Substitutions in a minibinder against a Perkinsus BAG domain-containing protein

A phenylalanine, set in a helix among charged side chains, was the most distinctive residue of the site addressed on this BAG domain-containing protein from Perkinsus. The surrounding helical surface was rich in glutamate and aspartate, with some basic residues and a second phenylalanine. The binder was a helical miniprotein of 81 residues.

Target sequence: MSALSQETCGALEELDRQLADIEAEVRQVEGELDSGCLTPERAQHVLAQVEARLDKLQFRGIDEIETGNLHSGKETAKYARKELVRRAEQLSQKIESIFRHLHAAA

Starting binder sequence: GLDRFKEKLKALQQRVDVVIKKAKEQGFSEEDMKELAEIKQGLAEIAEKVEKVPSDSEEADQLILQYAQLKHKTLFHELKL

Modelled complex:
């Protein structure tokens, strides 16, 4: 495997870990809302900051990964990047849905 | 670089324009309309600056964070419609 392919795979693995951390934090906020340990107002504040981290990860991390210049592992890297994009967009939609739910309950 | 960010920024500018139009039609308070105008101005400033900064710079990071804040504020007002 070329040095470029190894570097790209390493970057994708790091982005995967960061995205998984954000996904877990959103699940934790949902659990704390369900248990009454977190007020809706504090949840909105926390989720706004989580959304900012997600946007930065997407625009400065995931979107900057280049796969088209790889000789080995190109299709695997391409699918991994595409999956990260899909997960990030899905999480962004989930965060907005939580905001809408909190507002409707007020 | 920042091509997807610029696309999302343009979409948010359009979203804010729609929110402003509907808020005016529904008679939102002067305070709400002022806040919406400030959001619109902030997005215009981001759009101008994003063309001048390196994509891997701390400045680009700050523009993305400002965008996220304005997106959240836009949603807050949109939910009042």
């Amino acid at each position: 495997m070329s040095a470029l392919s190894q570097e790209t795979c390493g970057a994708l693995e790091e982005l995967d870990r960061q995205l998984a951390d954000i996904e877990a934090e959103v699940r934790q906020v949902e659990g704390e809302l369900d248990s009454g340990c977190l007020t809706p107002e504090r949840a909105q504040h926390v989720l706004a900051q989580v959304e900012a981290r997600l946007d930065k990860l997407q625009f400065r991390g995931i979107d900057e990964i280049e796969t088209g210049n790889l000789h080995s592992g190109k299709e695997t890297a391409k699918y991994a990047r595409k999956e990260l994009v899909r997960r990030a967009e899905q999480l962004s939609q989930k965060i907005e849905s939580i905001f809408r739910h909190l507002h409707a309950a007020a | 670089g920042l091509d997807r960010f610029k696309e999302k920024l343009k979409a948010l500018q359009q979203r804010v324009d729609v929110v402003i139009k509907k808020a005016k039609e529904q008679g939102f308070s002067e305070e709400d309309m002022k806040e919406l105008a400030e959001i619109k101005q902030g997005l215009a400033e981001i759009a101008e600056k994003v063309e001048k900064v390196p994509s891997d710079s701390e400045e680009a990071d700050q523009l993305i964070l400002q965008y996220a804040q304005l997106k959240h504020k836009t949603l807050f007002h949109e939910l009042k419609l």

In the starting model, the binder's third helix ran across the site, reaching target F59 with I64 and Y67 and target F99 with H72 and L75. The first helix contributed R4, F5, K8 and R15, and a loop lay against target R60. Nothing here was measured: the structures were predicted, and every effect on binding was a computational judgment drawn from how a structure prediction model rated the interface. Each variant was compared with the parent sequence, meaning the best design up to that point.

(1) L65W made no appreciable difference to the score and was not retained. Binder L65, in the third helix, had only grazed target A52, whereas the larger tryptophan rested against both A52 and Q49. Meanwhile, binder D61 and I64 lost their packing against target K56. The added surface may simply have been offset by what was lost nearby.

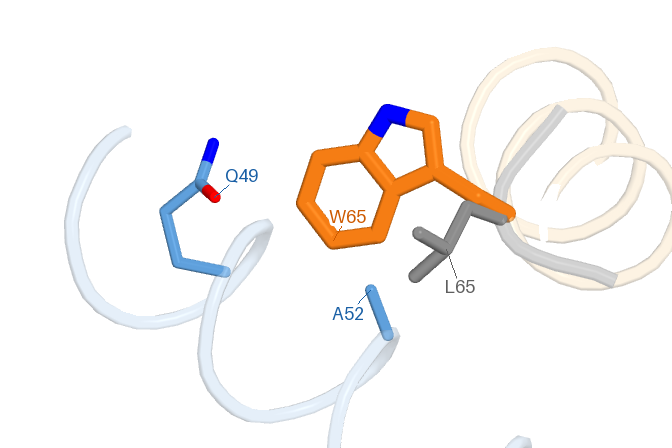
L65W beside target Q49 and A52, with the old side chain in gray, the new one in orange and target residues in blue. Dashes in these pictures mark polar contacts in a single prediction; only those that persist from model to model count as bonds in the text.

(2) A68H was disfavored by the calculation. Binder A68, midway along the third helix, had sat against target A52. Histidine kept that contact, extended to E51 and formed a hydrogen bond with D55. The neighboring contacts were rearranged, however: binder I64 left target D55 and K56 for A52, and binder D56 lost its backbone hydrogen bond to target R60. The ring was probably too bulky for this close approach between helices, and alanine was kept.

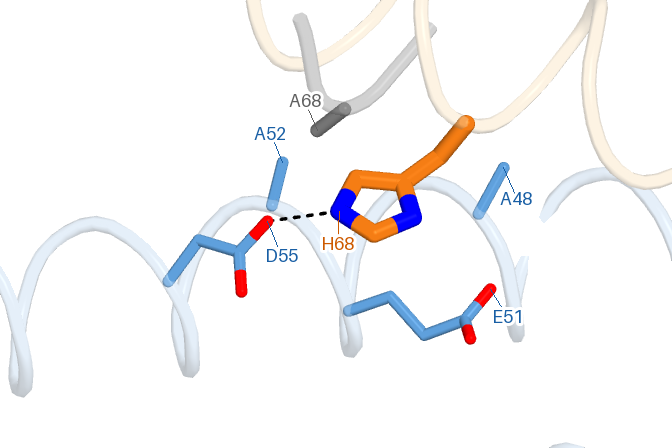
A68H with target A48, E51, A52 and D55.

(3) K71H scored about level with the parent sequence, which stayed unchanged. Binder K71, a turn further along the same helix, had lain against target E51 and formed salt bridges with E51 and D55. Histidine gave up these ion pairs but still touched E51 and made a hydrogen bond to it. Among other shifts, binder K8 acquired a salt bridge to target D55. A polar contact with E51, perhaps helped by this compensation, appeared sufficient.

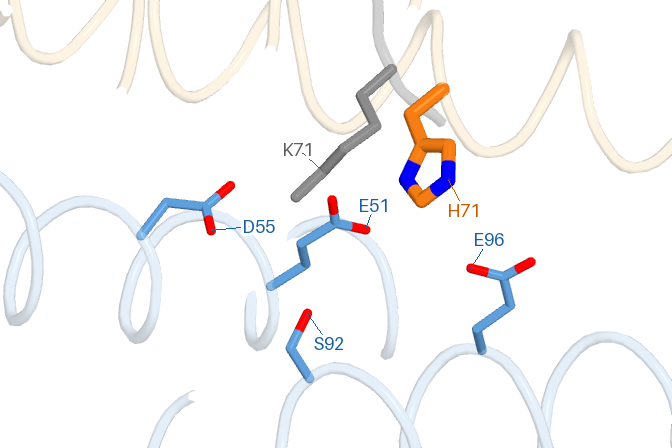
K71H with target E51, D55, S92 and E96.

(4) K71V was inferior by the score and was discarded. The short, nonpolar valine hardly reached target E51 and offered nothing in place of the lysine's salt bridges. Taken with the histidine variant, this suggested that the position needed enough reach and polarity to engage the carboxylate, although a full positive charge was not essential.

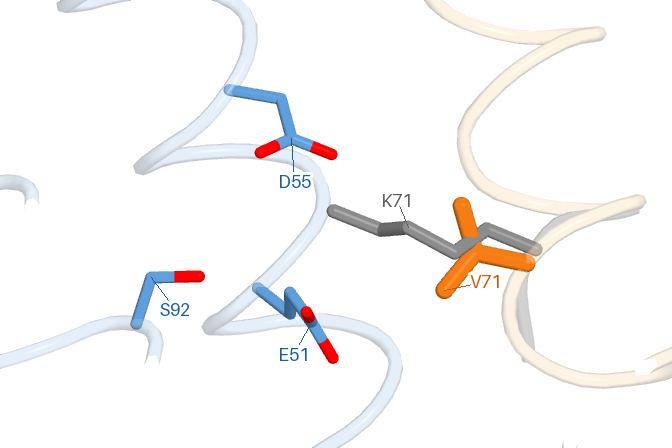
K71V with target E51, D55 and S92.

(5) The calculation disfavored L79Q, so leucine remained. Near the end of the third helix, binder L79 had leaned against target R100 and H103, with a backbone hydrogen bond to H103. Glutamine retained only the packing against H103. Elsewhere, binder Y67 lost contact with target F59, binder K71 lost its salt bridge to target D55, and binder E78 came close to the like-charged target E96. Leucine may have steadied the whole helix by covering the nonpolar parts of R100 and H103, a task less suited to an amide.

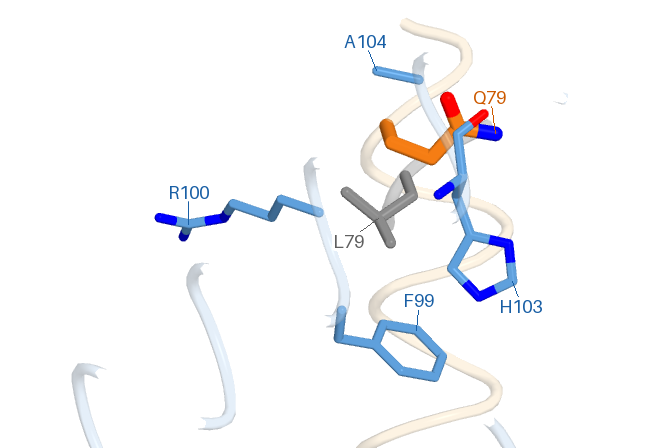
L79Q with target F99, R100, H103 and A104.

(6) E78Y was far inferior by the score and was set aside. Binder E78, also near the end of the third helix, had made only marginal contact with target R100. With tyrosine in its place, the complex could not be modelled with confidence, so no new contacts could be assigned. The faint original contact did not explain so large an effect.

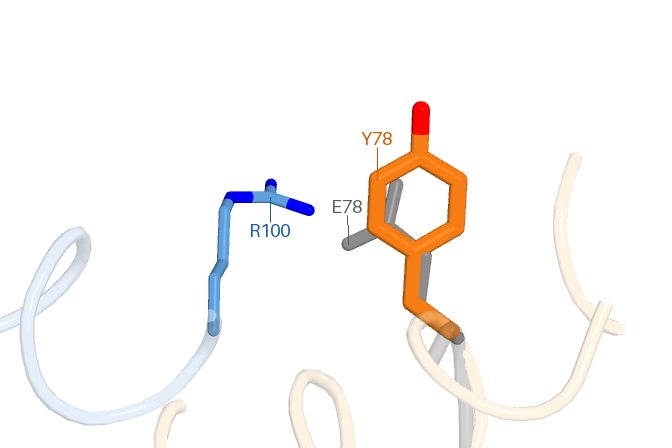
E78Y near target R100, with the variant superimposed on the pose of the earlier design.

(7) A68S was strongly favored by the calculation and became the parent sequence. Like alanine, serine fitted against target A52, but its hydroxyl also formed a hydrogen bond with target D55. The only contact lost was that between binder I64 and target K56. Histidine at this position had also bonded to D55 and had fared poorly, so the bond alone was not enough. The likely advantage of serine was that it supplied a donor while remaining small enough to preserve the fit of the helices.

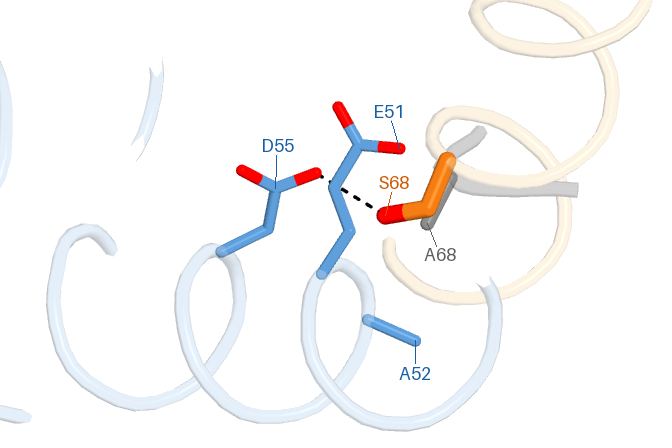
A68S with target E51, A52 and D55.

(8) L75R, made on the A68S background, proved far superior by the score and was carried forward. Binder L75, in the third helix, had been in contact with target E96 and F99, placing a purely nonpolar group next to a carboxylate. Arginine preserved both contacts and added salt bridges to target E51 and E96, while binder R4 gained contact with target Q58. Arginine plausibly suited this mixed surface because its long side chain could lie against the aromatic ring while its guanidinium group linked glutamates on different target helices.

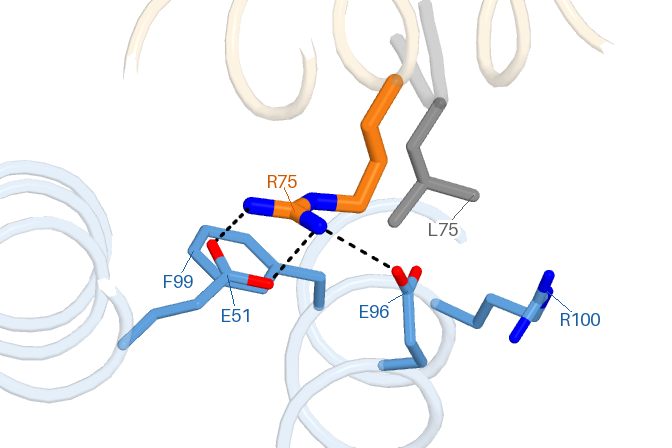
L75R with target E51, E96, F99 and R100.

(9) I64S was disfavored relative to the new A68S/L75R parent sequence and was dropped. Binder I64, early in the third helix, had nestled among target D55, F59 and R60, whereas serine merely brushed D55, K56 and F59. The start of the first helix also rearranged. Binder L2, D3 and R4 formed backbone hydrogen bonds to target D63, but R4 lost its salt bridge to that residue and its packing against Q58 and F59. The result pointed to a need for nonpolar bulk beside F59.

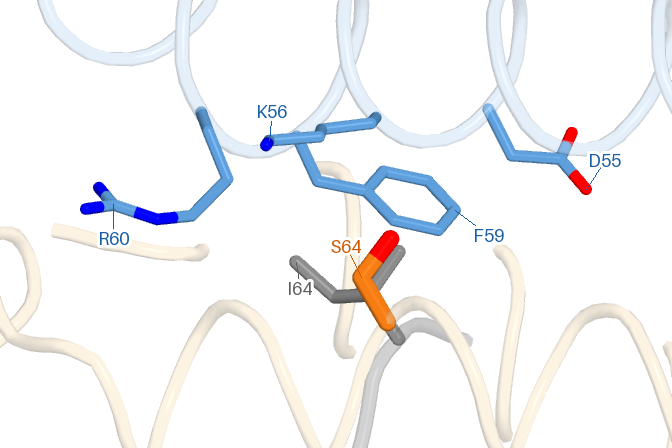
I64S with target D55, K56, F59 and R60.

(10) K80Q left the score essentially unchanged and was not adopted. Binder K80, at the end of the third helix, had made only glancing contact with target H103, and glutamine made no consistent contact with the target. The position seemed too peripheral for its charge to matter much.

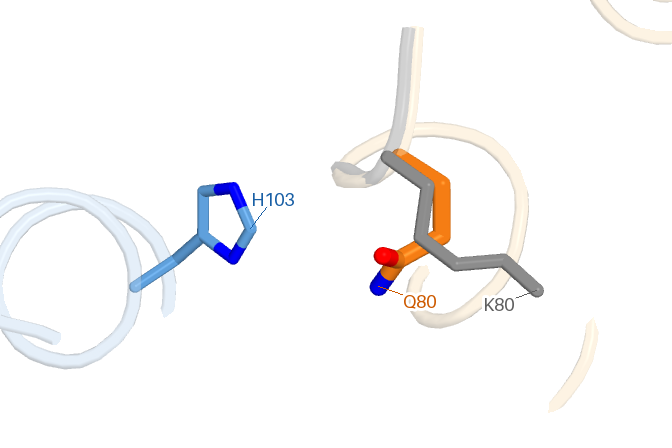
K80Q near target H103.

(11) By the score, F5I was inferior to the parent sequence, and phenylalanine was kept. Binder F5, in the first helix, had rested against target F59. Isoleucine did so as well, and binder I64 regained contact with target K56, so lost contacts did not account for the result. An aromatic ring may have matched F59 better than a smaller, branched side chain did.

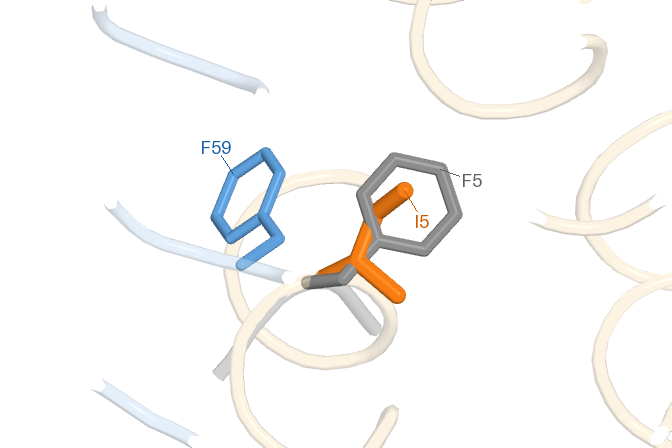
F5I against target F59.

(12) H72M was disfavored and was not taken forward. Binder H72, in the third helix, had contacted target A48 and F99, and methionine reached the same residues. Further away, binder R4 lost contact with target V85 and approached the like-charged target R81. The local contacts offered no clear explanation, although a flat, rigid ring may have fitted beside F99 better than a flexible chain.

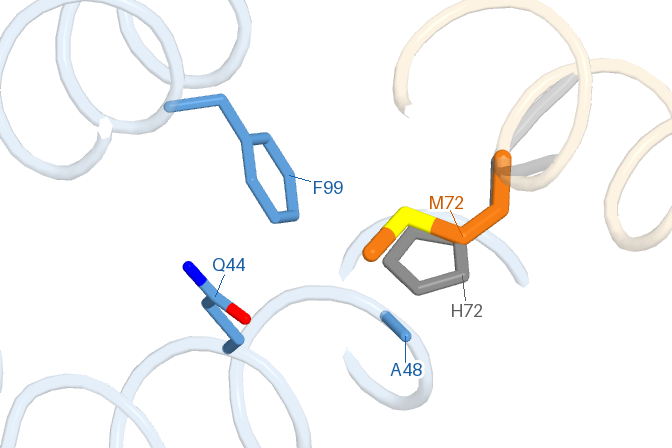
H72M with target Q44, A48 and F99.

(13) The calculation was indifferent to Y67F, and the parent sequence stood. At this third-helix position, tyrosine and phenylalanine both lay against target F59, and no other contact changed. The ring therefore appeared to provide the interaction, with little contribution from the hydroxyl.

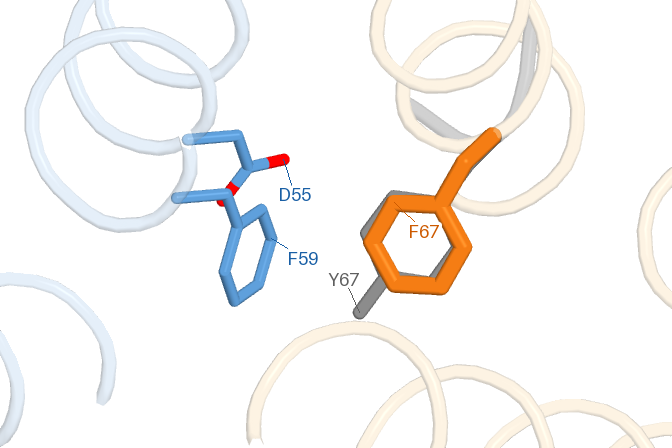
Y67F with target D55 and F59.

(14) R15D came out inferior by the score and was rejected. Binder R15, in the first helix, had formed a salt bridge with target E96, whereas aspartate made no lasting contact with the target. Binder R4 also lost its contact with target Q58. The substitution both shortened the side chain and reversed its charge near a glutamate, and either change could have been responsible.

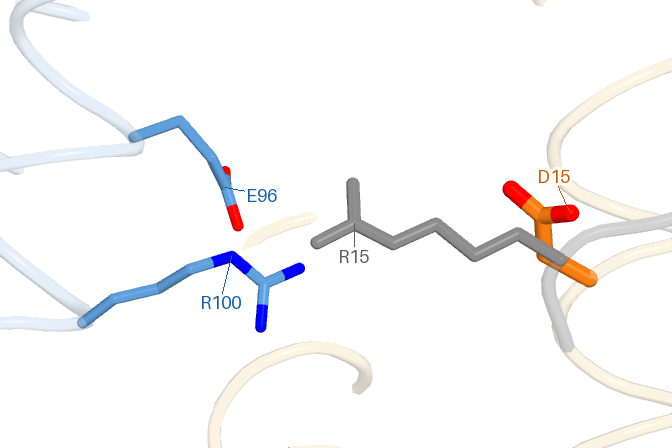
R15D with target E96 and R100.

(15) D56H was neither favored nor disfavored, and aspartate stayed in place. Binder D56, in the loop before the third helix, had only a slight contact with target R60 in the parent sequence. Histidine instead lay against target E64 and formed a hydrogen bond with it, while binder R75 lost its packing against target E96. As with L65W, a new contact at the margin brought no net benefit.

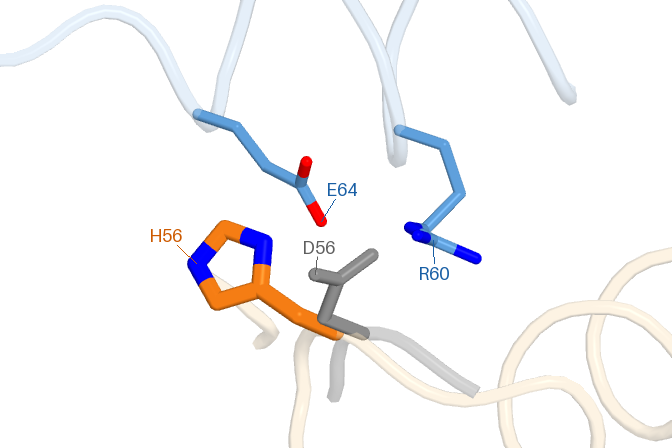
D56H with target R60 and E64.

(16) The calculation strongly disfavored R75Y, and arginine was retained. Tyrosine still rested against target E96 and F99 and formed a hydrogen bond with E51, but the arginine's salt bridges to E51 and E96 were gone. Since leucine, arginine and tyrosine all touched E96 and F99, the positive charge between the glutamates was the most likely source of arginine's advantage.

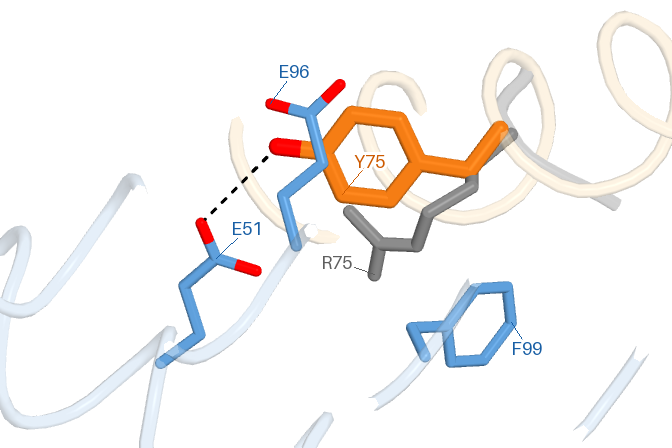
R75Y with target E51, E96 and F99.

The best design overall was A68S/L75R, which was far superior to the starting binder by the score and had a confidently predicted interface.

Final binder sequence: GLDRFKEKLKALQQRVDVVIKKAKEQGFSEEDMKELAEIKQGLAEIAEKVEKVPSDSEEADQLILQYSQLKHKTRFHELKL

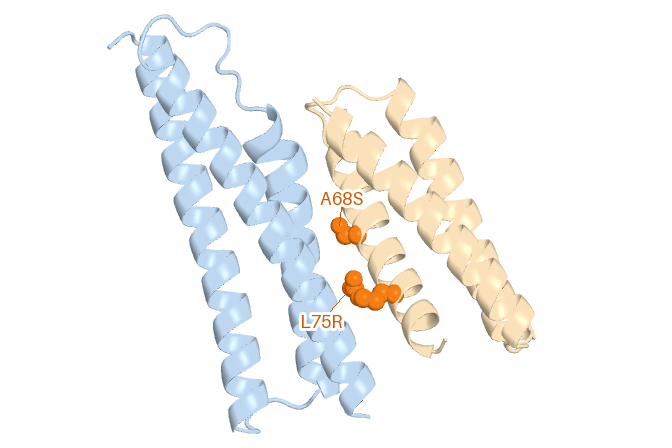
The whole final complex, with the target in pale blue, the binder in pale orange and the side chains that differ from the start as orange spheres.

Taken together, the predictions favored a binder that covered the target's two phenylalanines and supplied partners for the acidic residues around them. Target F59 was best served by nonpolar bulk at binder position 64 and phenylalanine at 5, with either tyrosine or phenylalanine at 67. Around target F99 and H103, histidine was preferred at binder position 72 and leucine at 79. The acidic patch of target E51, D55 and E96 called for a small hydrogen-bond donor at binder position 68, lysine or histidine at 71, and arginine at 75 and 15. The predictions argued against a bulky ring at 68, a small polar residue at 64, a short nonpolar one at 71, an acid at 15, uncharged replacements for R75 and, for unexplained reasons, tyrosine at 78. The substitutions tried at the margins, at binder positions 56, 65 and 80, offered no predicted gain in binding.